Substitutions in a nanobody designed against the molybdopterin synthase sulfur carrier subunit

Target sequence: MFLHCKLIMNSSGCRSSEVKGNTVRTCDREECVYSRAAFMKSEVLVLYFAKSAELTGIKSETISVQSELSTLQLWQELEKLHPKLSAVRDQVVLAVRQEYVSLGDQRVILRDGDEVAIIPPLSGG

Starting nanobody sequence: QLQLVESGGGLVQAGGSMRLSCAASRNIEDLAMGWHRQAPGKQRELVAKIIPEATIYADSVKGRFTISRDNTKNTVYLQMNSLKVEDTAVYYCAARELLYGEPYWGQGTQVTVSS

In silico complex, binder last:
């Protein structure tokens, strides 16, 4: 199980608890607190547009994912659920809370009820 | 413009049931619709949200509340069962275009759960 404490894993002042199925570790040292979001999960709504809706067979779904992750990690979670999405990976744009995000190393923080849109390019005519 | 008209709030005893309705002035099939609530001294929180093929609920209401919609009546419902005193709040209907746009809010309806 991942600890919320980075580099100070042997601190005797740390306590563990669970919140919404996430393990939350509370330490006397502040270094233990800063990674809490990386261990929590959030329920988010994913919306599939255009080709991505065809590839998945659905317009939307609710998924549980890490609350803090890169946009590439988020995409990879969706590819695990819907392998056919790999067909549009190099063309897709993601939006989190109605703001476009680059697919890659960009970090995002997701909260329960947040919307993630999968927007492949429209076909040219 | 989108107008939202809420109804169904009031006083109910703990353990009871209540259904809230939110009628929209236009078609809602492609909108994100939802209910939020704000208890005295607390921040407004999401209760339930519905989009075309998915719903999501706050943990505190899962299994007790059900959001649904009737696209032919442009209405979203919140069925609230097994009500608890902590469900007491002003409940707000919200609607928003998918992808873009500011949310529209109803004026809110008071739900009071007495022990």
């Amino acid at each position: 199980m991942f600890l919320h404490c980075k580099l100070i894993m042997n601190s005797s002042g740390c306590r563990s608890s669970e919140v919404k199925g996430n393990t939350v570790r509370t330490c006397d040292r502040e270094e233990c607190v800063y990674s809490r979001a990386a261990f929590m999960k959030s329920e988010v709504l994913v919306l599939y547009f255009a080709k991505s809706a065809e590839l998945t067979g659905i317009k939307s779904e609710t998924i549980s994912v890490q609350s803090e992750l890169s946009t590439l990690q988020l995409w990879q979670e969706l590819e695990k659920l819907h392998p056919k999405l790999s067909a549009v990976r190099d063309q897709v744009v993601l939006a989190v809370r109605q703001e476009y995000v680059s697919l890659g190393d960009q970090r995002v923080i997701l909260r329960d009820g947040d919307e993630v849109a999968i927007i492949p390019p429209l076909s040219g005519g | 413009q989108l107008q939202l008209v809420e109804s169904g709030g009031g006083l109910v005893q703990a353990g009871g049931s209540m259904r809230l309705s939110c009628a929209a002035s236009r078609n809602i099939e492609d909108l994100a619709m939802g209910w939020h609530r704000q208890a005295p001294g607390k921040q407004r929180e999401l209760v339930a949200k519905i989009i075309p093929e998915a719903t999501i609920y706050a943990d505190s209401v899962k299994g007790r509340f059900t959001i649904s919609r009737d696209n032919t009546k442009n209405t979203v419902y919140l069925q609230m069962n097994s009500l608890k005193v902590e469900d007491t709040a002003v409940y707000y209907c919200a609607a928003r275009e998918l992808l873009y746009g500011e949310p529209y809010w109803g004026q809110g309806t008071q739900v009071t759960v007495s022990s």

The site on the sulfur carrier subunit consists mostly of β-strands. These present a hydrophobic patch (Leu45, Leu47, Phe49 and Ile119), two acidic residues (Glu43 and Glu115) and accessible backbone from Ser60 to Thr62. Loops contribute Ile58, Lys59, Gln98, Asp112 and Gly113. The nanobody meets this surface through CDR2 and CDR3, and its framework residue Lys62 forms a salt bridge with target Glu43. Numbering is sequential along each chain and follows no antibody scheme.

All structures and binding effects are computed rather than measured. Each mutant is built on and compared with the template, the best design so far, which is initially the starting nanobody.

(1) Swapped into the template, the CDR2 substitution Thr55Ile is predicted to impair binding. Thr55 hydrogen-bonds through its backbone to target Thr62, whereas the mutant cannot be placed reliably on the target. Isoleucine could in principle make the same backbone bond, so the contacts do not explain the loss. Thr55 is retained.

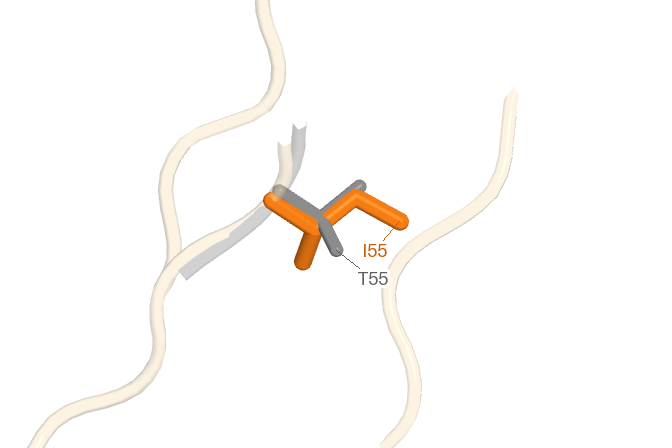
Thr55Ile, with the old side chain in gray and the new in orange; target residues, blue in the close-ups, are too distant to be drawn here. Here and below, any dashes link polar atoms that lie close in one sampled model; the description keeps to bonds found in a majority of the models.

(2) Ile56Leu, when placed in CDR2 of the template, leaves predicted binding about where it was. Isoleucine rests against target Glu43, Leu45 and Gly113, and leucine keeps these contacts while adding Val44. The two side chains have the same size and similar hydrophobicity, which probably makes them interchangeable here. The template is unchanged.

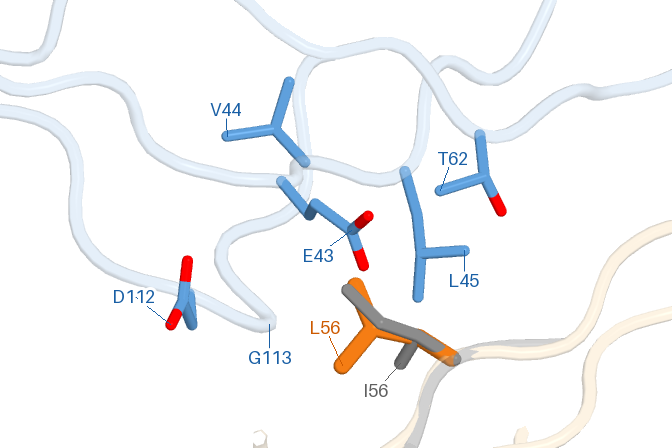
Ile56Leu beside target Glu43, Val44, Leu45 and Gly113.

(3) In the presence of Arg96Thr, in CDR3, modelled binding appears greatly diminished. Arg96 forms a salt bridge with target Glu115 and lies against Gln98, to which it also hydrogen-bonds. The mutant yields no dependable model of the complex, but a short, neutral threonine is unlikely to replace the reach or charge of arginine. Arg96 stays.

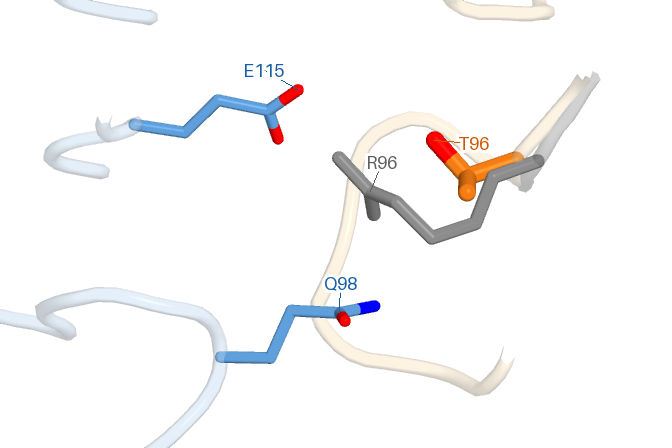
Arg96Thr overlaid on the template's pose, with target Gln98 and Glu115.

(4) If Leu98Ile is introduced into CDR3, binding is expected to stay about the same. Both isomers contact target Leu47. Backbone hydrogen bonding to target Gln98 shifts along the loop, with binder Glu97 and Ile98 gaining bonds as Leu99 loses its own. The exchange appears to be an even one, and Leu98 is kept.

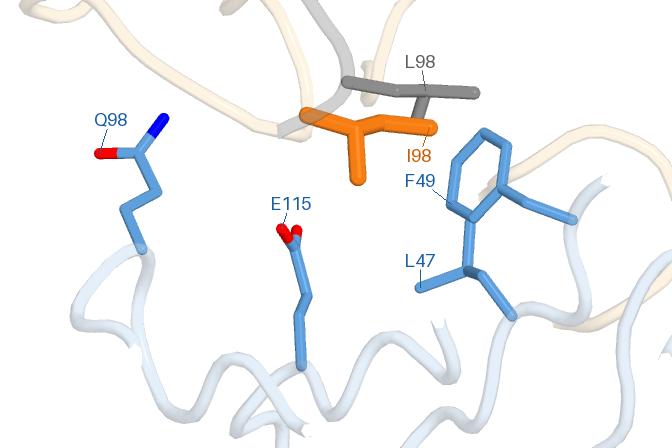
Leu98Ile with target Leu47, Phe49, Gln98 and Glu115.

(5) Relative to the template, Glu53Asp in CDR2 seems to leave predicted complex formation unaffected. Glu53 touches target Ile58 and Lys59, hydrogen-bonds to the Lys59 backbone and uses its own backbone to bond to Ser60. The shorter aspartate preserves these bonds, adds one to the Ser60 backbone and packs against Ser60 in place of Ile58. Either carboxylate apparently suits this stretch, and Glu53 remains.

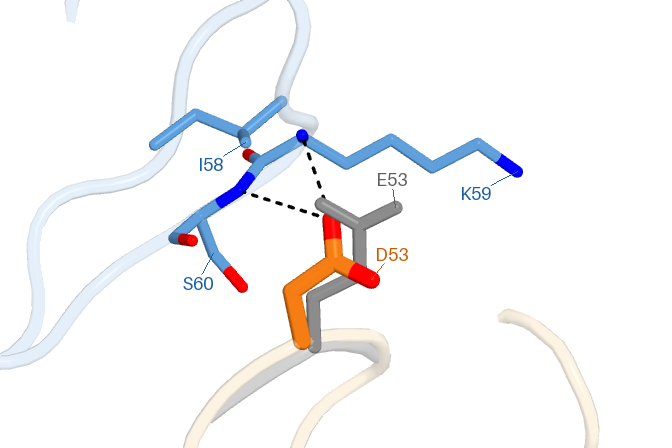
Glu53Asp alongside target Ile58, Lys59 and Ser60.

(6) Swapped into the template, Ile56Tyr greatly boosts predicted binding. Tyrosine maintains the contacts of isoleucine with target Glu43, Leu45 and Gly113 and extends to Asp112. Its broad ring probably covers this junction of strand and loop more fully. The gain comes although binder Glu53 leaves target Ile58, and target Gln98 loses its packing with Arg96 and its bond to the Leu99 backbone. This mutant becomes the template.

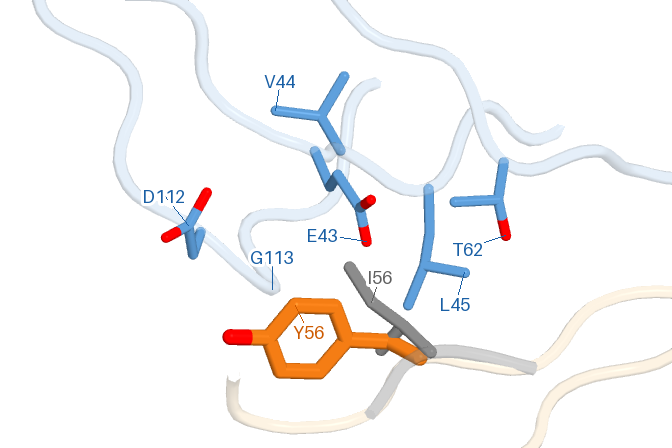
Ile56Tyr with target Glu43, Leu45, Asp112 and Gly113.

(7) Tyr56Ser, when placed in the new template, shifts predicted binding sharply for the worse. Serine reaches only target Leu45, giving up Glu43, Asp112 and Gly113. Binder Arg96 and Leu99 recover their earlier contacts with target Gln98, but this does not compensate, which suggests that the surface covered by residue 56 matters more. Tyr56 is retained.

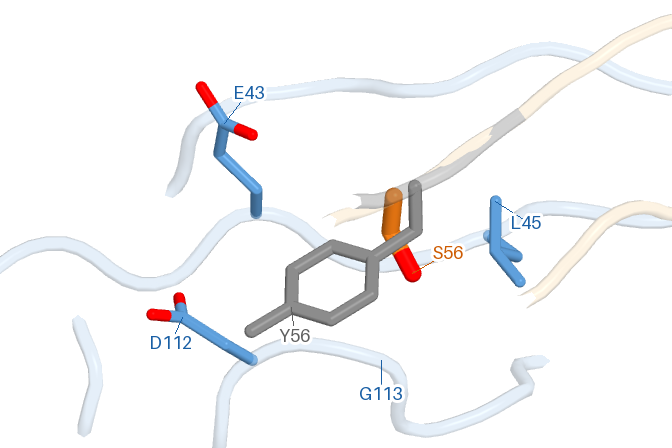
Tyr56Ser with target Glu43, Leu45, Asp112 and Gly113.

(8) In the presence of Tyr56Phe, computed binding appears enhanced. Phenylalanine meets the same target residues as tyrosine: Glu43, Leu45, Asp112 and Gly113. Elsewhere, binder Arg96 again lies against target Gln98, while binder Leu99 parts from target Ile119. The ring thus seems sufficient, and removing the hydroxyl may spare the cost of partly burying a polar group. Phe56 is carried forward.

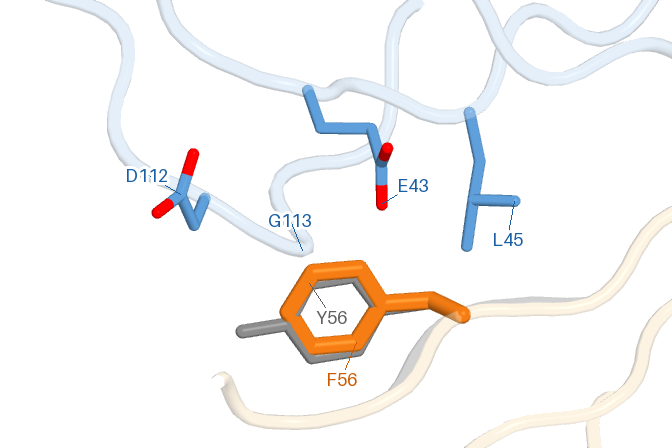
Tyr56Phe, with the previous binder overlaid on the new pose, near target Glu43, Leu45, Asp112 and Gly113.

(9) If Ile51Trp is introduced into CDR2, binding is expected to weaken markedly. Ile51 sits against target Leu45, Leu47 and Ser60. Tryptophan keeps both leucines and trades Ser60 for Glu115, to which it hydrogen-bonds; binder Glu53 and Leu99 also regain target Ile58 and Ile119, respectively. These contacts do not account for the loss, although the bulky indole may crowd the salt bridges around Glu115. Ile51 stays.

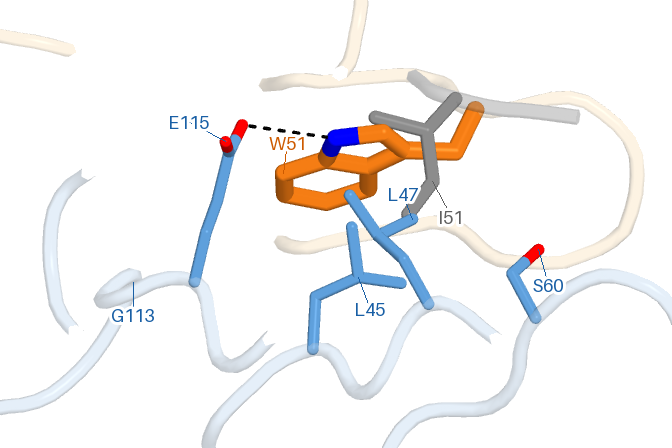
Ile51Trp among target Leu45, Leu47, Ser60 and Glu115.

(10) Relative to the template, which now carries Phe56, Arg96Thr seems to strongly disfavor modelled complex formation. The arginine here leans on target Gln98 and pairs with Glu115, and its replacement again leaves the binding orientation uncertain. The aromatic residue in CDR2 apparently cannot make up for removing this charged CDR3 side chain. The substitution is not adopted.

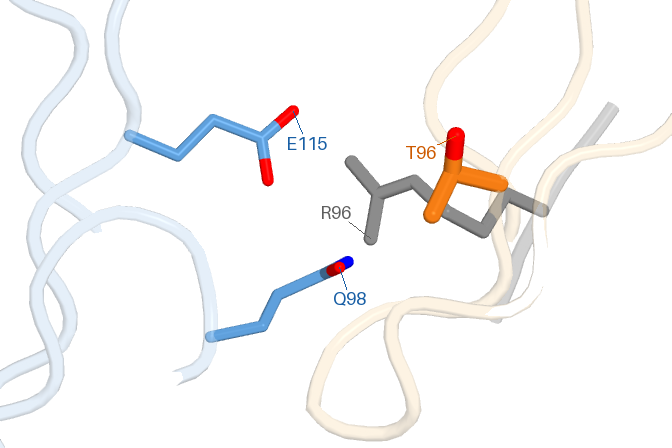
Arg96Thr with target Gln98 and Glu115.

(11) Swapped into the template, the CDR3 substitution Tyr100Leu does not appreciably alter predicted binding. In this template, binder Tyr100 hydrogen-bonds to the target's own Tyr100. Leucine lacks that bond and only grazes target Gln98, while neighboring Leu99 regains target Ile119. The bond between the tyrosines may contribute little, or the restored packing may offset its loss. The template is unchanged.

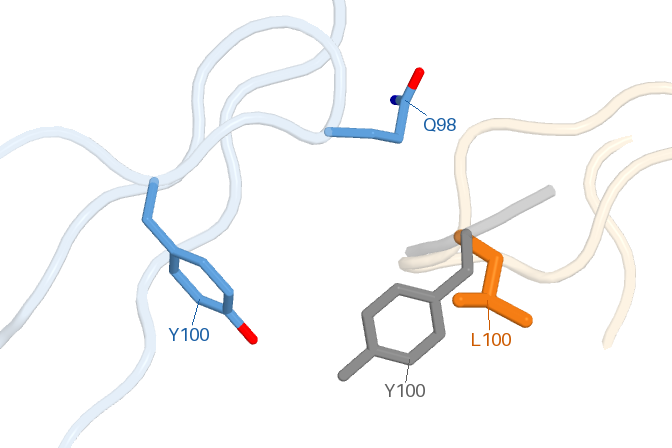
Binder Tyr100Leu with Gln98 and Tyr100 of the target.

(12) Pro52Tyr, when placed in CDR2 of the template, produces a large favorable shift in predicted binding. Pro52 makes a backbone hydrogen bond to target Ser60, whereas tyrosine lies against both Lys59 and Ser60. Binder Ile51 now bonds to Ser60 through its backbone instead of packing on it, and also touches target Glu115. The ring plausibly covers the aliphatic part of Lys59, and removing proline may let the loop settle against the strand. This mutant becomes the template.

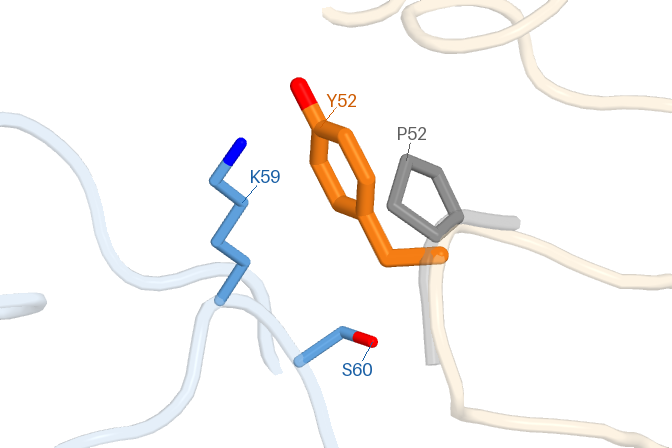
Pro52Tyr beside target Lys59 and Ser60.

(13) In the presence of Tyr100Glu, modelled binding appears unaffected. Binder Tyr100 now makes only glancing contact with target Gln98, and glutamate does likewise. Tolerance of a negative charge in place of an aromatic ring suggests that this side chain faces mostly solvent. Tyr100 is kept.

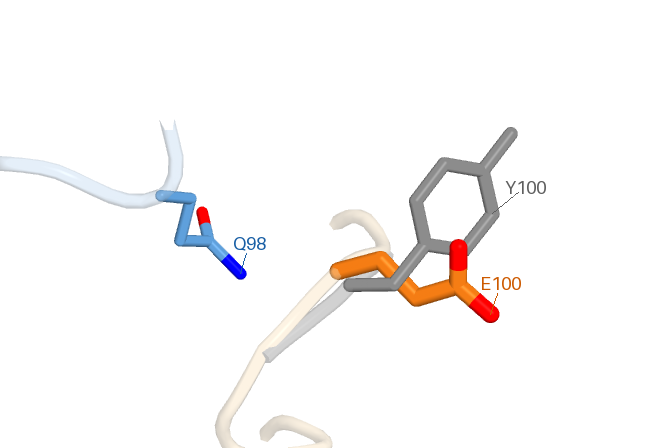
Tyr100Glu near target Gln98.

(14) If Ile51Arg is introduced, binding is predicted to weaken greatly. Ile51 contacts target Leu45, Leu47 and Glu115. Arginine keeps Leu47 and the backbone bond to Ser60, but leaves Leu45 and forms a salt bridge with Glu115 as binder Arg96 loses its own. Binder Phe56 and Leu98 also separate from target Leu45 and Leu47, respectively. Despite some new contacts nearby, the added cation seems to compete for an acid that is already paired and to disturb the hydrophobic packing. Ile51 is retained.

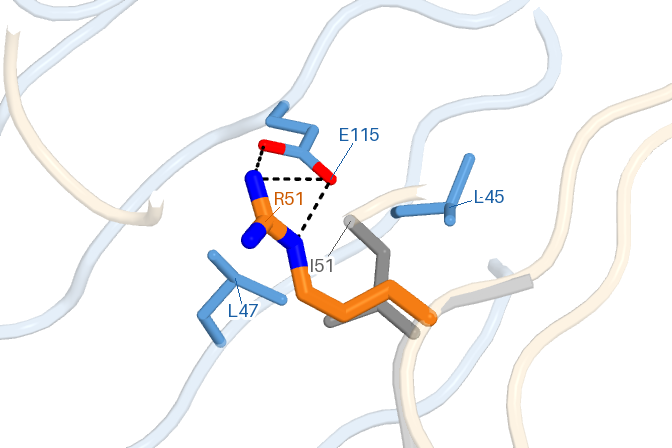
Ile51Arg with target Leu45, Leu47 and Glu115.

(15) Relative to the template, Ile51Tyr is computed to strongly disfavor complex formation. Tyrosine rests on target Leu47 and Ser60 and preserves the backbone bond, but lacks the contacts of isoleucine with Leu45 and Glu115. In addition, binder Tyr52 loses target Ser60 and binder Phe56 loses target Leu45. As with tryptophan and arginine, the side chain is probably too large for the space. The template is unchanged.

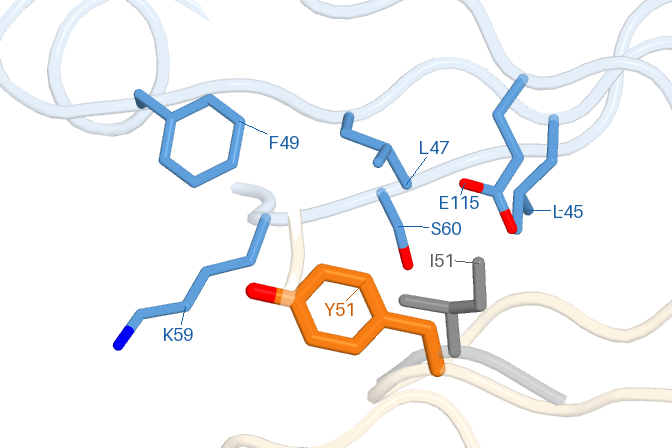
Ile51Tyr among target Leu45, Leu47, Ser60 and Glu115.

(16) Swapped into the template, Tyr100Asn makes little difference to predicted binding. Asparagine, like tyrosine, merely brushes target Gln98. Together with the leucine and glutamate mutants, this points to a peripheral position with little preference for size or polarity. Tyr100 remains.

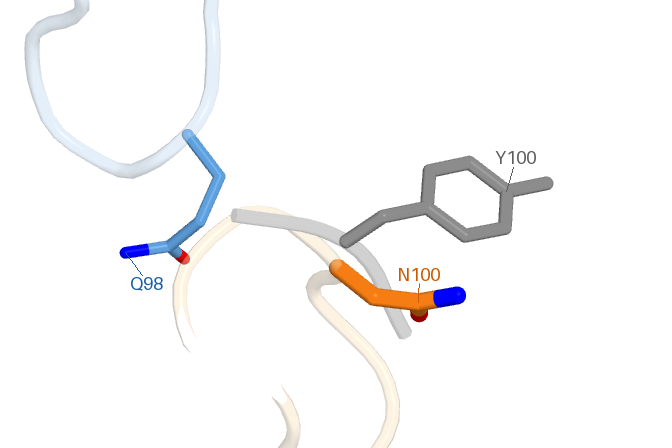
Tyr100Asn near target Gln98.

(17) Lys49Phe, when placed in CDR2 of the template, causes a large unfavorable shift in computed binding. Lys49 runs along target Leu45, hydrogen-bonds to the Gly113 backbone and forms a salt bridge with Glu115. No trustworthy arrangement of the mutant complex emerges. Phenylalanine offers hydrophobic surface but neither a charge nor a side-chain hydrogen-bond donor, which probably underlies the loss. Lys49 stays.

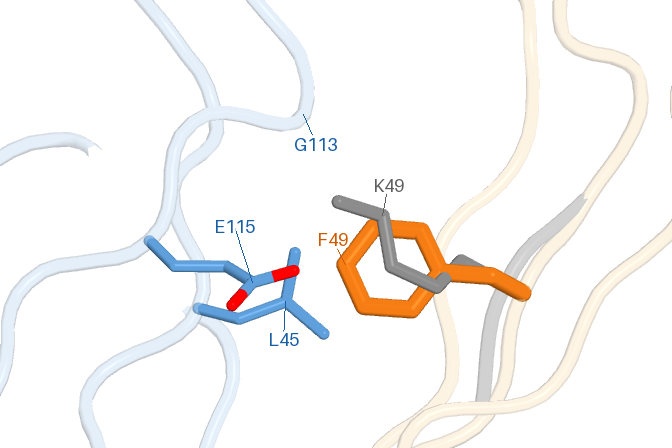
Lys49Phe overlaid on the template's pose, with target Leu45, Gly113 and Glu115.

(18) In the presence of Glu53His, predicted binding appears essentially unchanged. Glu53 hydrogen-bonds to the backbone of target Lys59 and, through its own backbone, to Ser60. Histidine retains only marginal contact with Ser60, so these bonds seem to add little net stability, perhaps because water can replace them. Glu53 is kept.

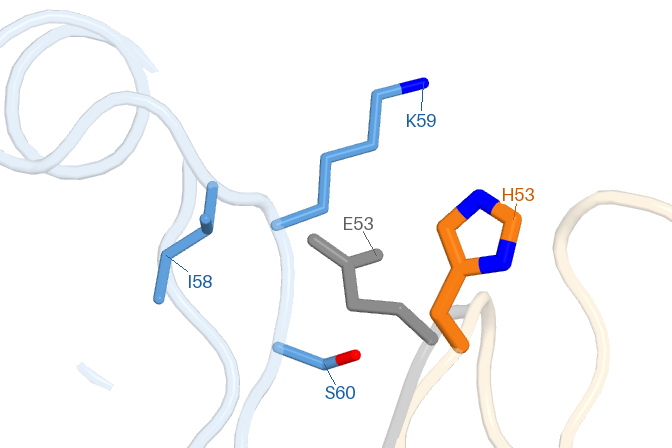
Glu53His alongside target Ile58, Lys59 and Ser60.

The best design of the series is mutant 12, which differs from the start by Pro52Tyr and Ile56Phe. It is predicted to bind far better than the starting nanobody, and its interface is modelled with confidence.

Final nanobody sequence: QLQLVESGGGLVQAGGSMRLSCAASRNIEDLAMGWHRQAPGKQRELVAKIIYEATFYADSVKGRFTISRDNTKNTVYLQMNSLKVEDTAVYYCAARELLYGEPYWGQGTQVTVSS

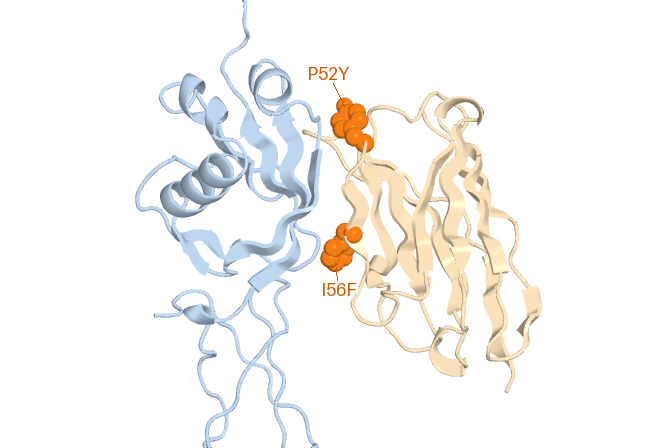
The final complex, with the target in pale blue, the nanobody in pale orange and the Tyr52 and Phe56 side chains as orange spheres.

The predictions favor a binder with aromatic rings at two CDR2 positions. Tyrosine at 52 covers target Lys59 and Ser60, and a ring at 56 spans target Glu43, Leu45, Asp112 and Gly113. At 56, phenylalanine ranks above tyrosine, with isoleucine, leucine and serine well behind. Position 51 appears to need a compact hydrophobic side chain such as isoleucine over target Leu45 and Leu47. Long, positively charged side chains at 49 and 96 pair with target Glu115. Backbone bonds from CDR2 to target Ser60 and Thr62, the salt bridge from binder Lys62 to target Glu43, and the packing of binder Leu98 and Leu99 on target Leu47, Phe49 and Ile119 complete the modelled interface.

The same predictions argue against removing either cation that serves target Glu115, enlarging residue 51, shrinking residue 56 or placing isoleucine at 55. Binder positions 53 and 100 tolerate varied side chains, and 98 accepts isoleucine, but none of the substitutions tried there improves predicted binding.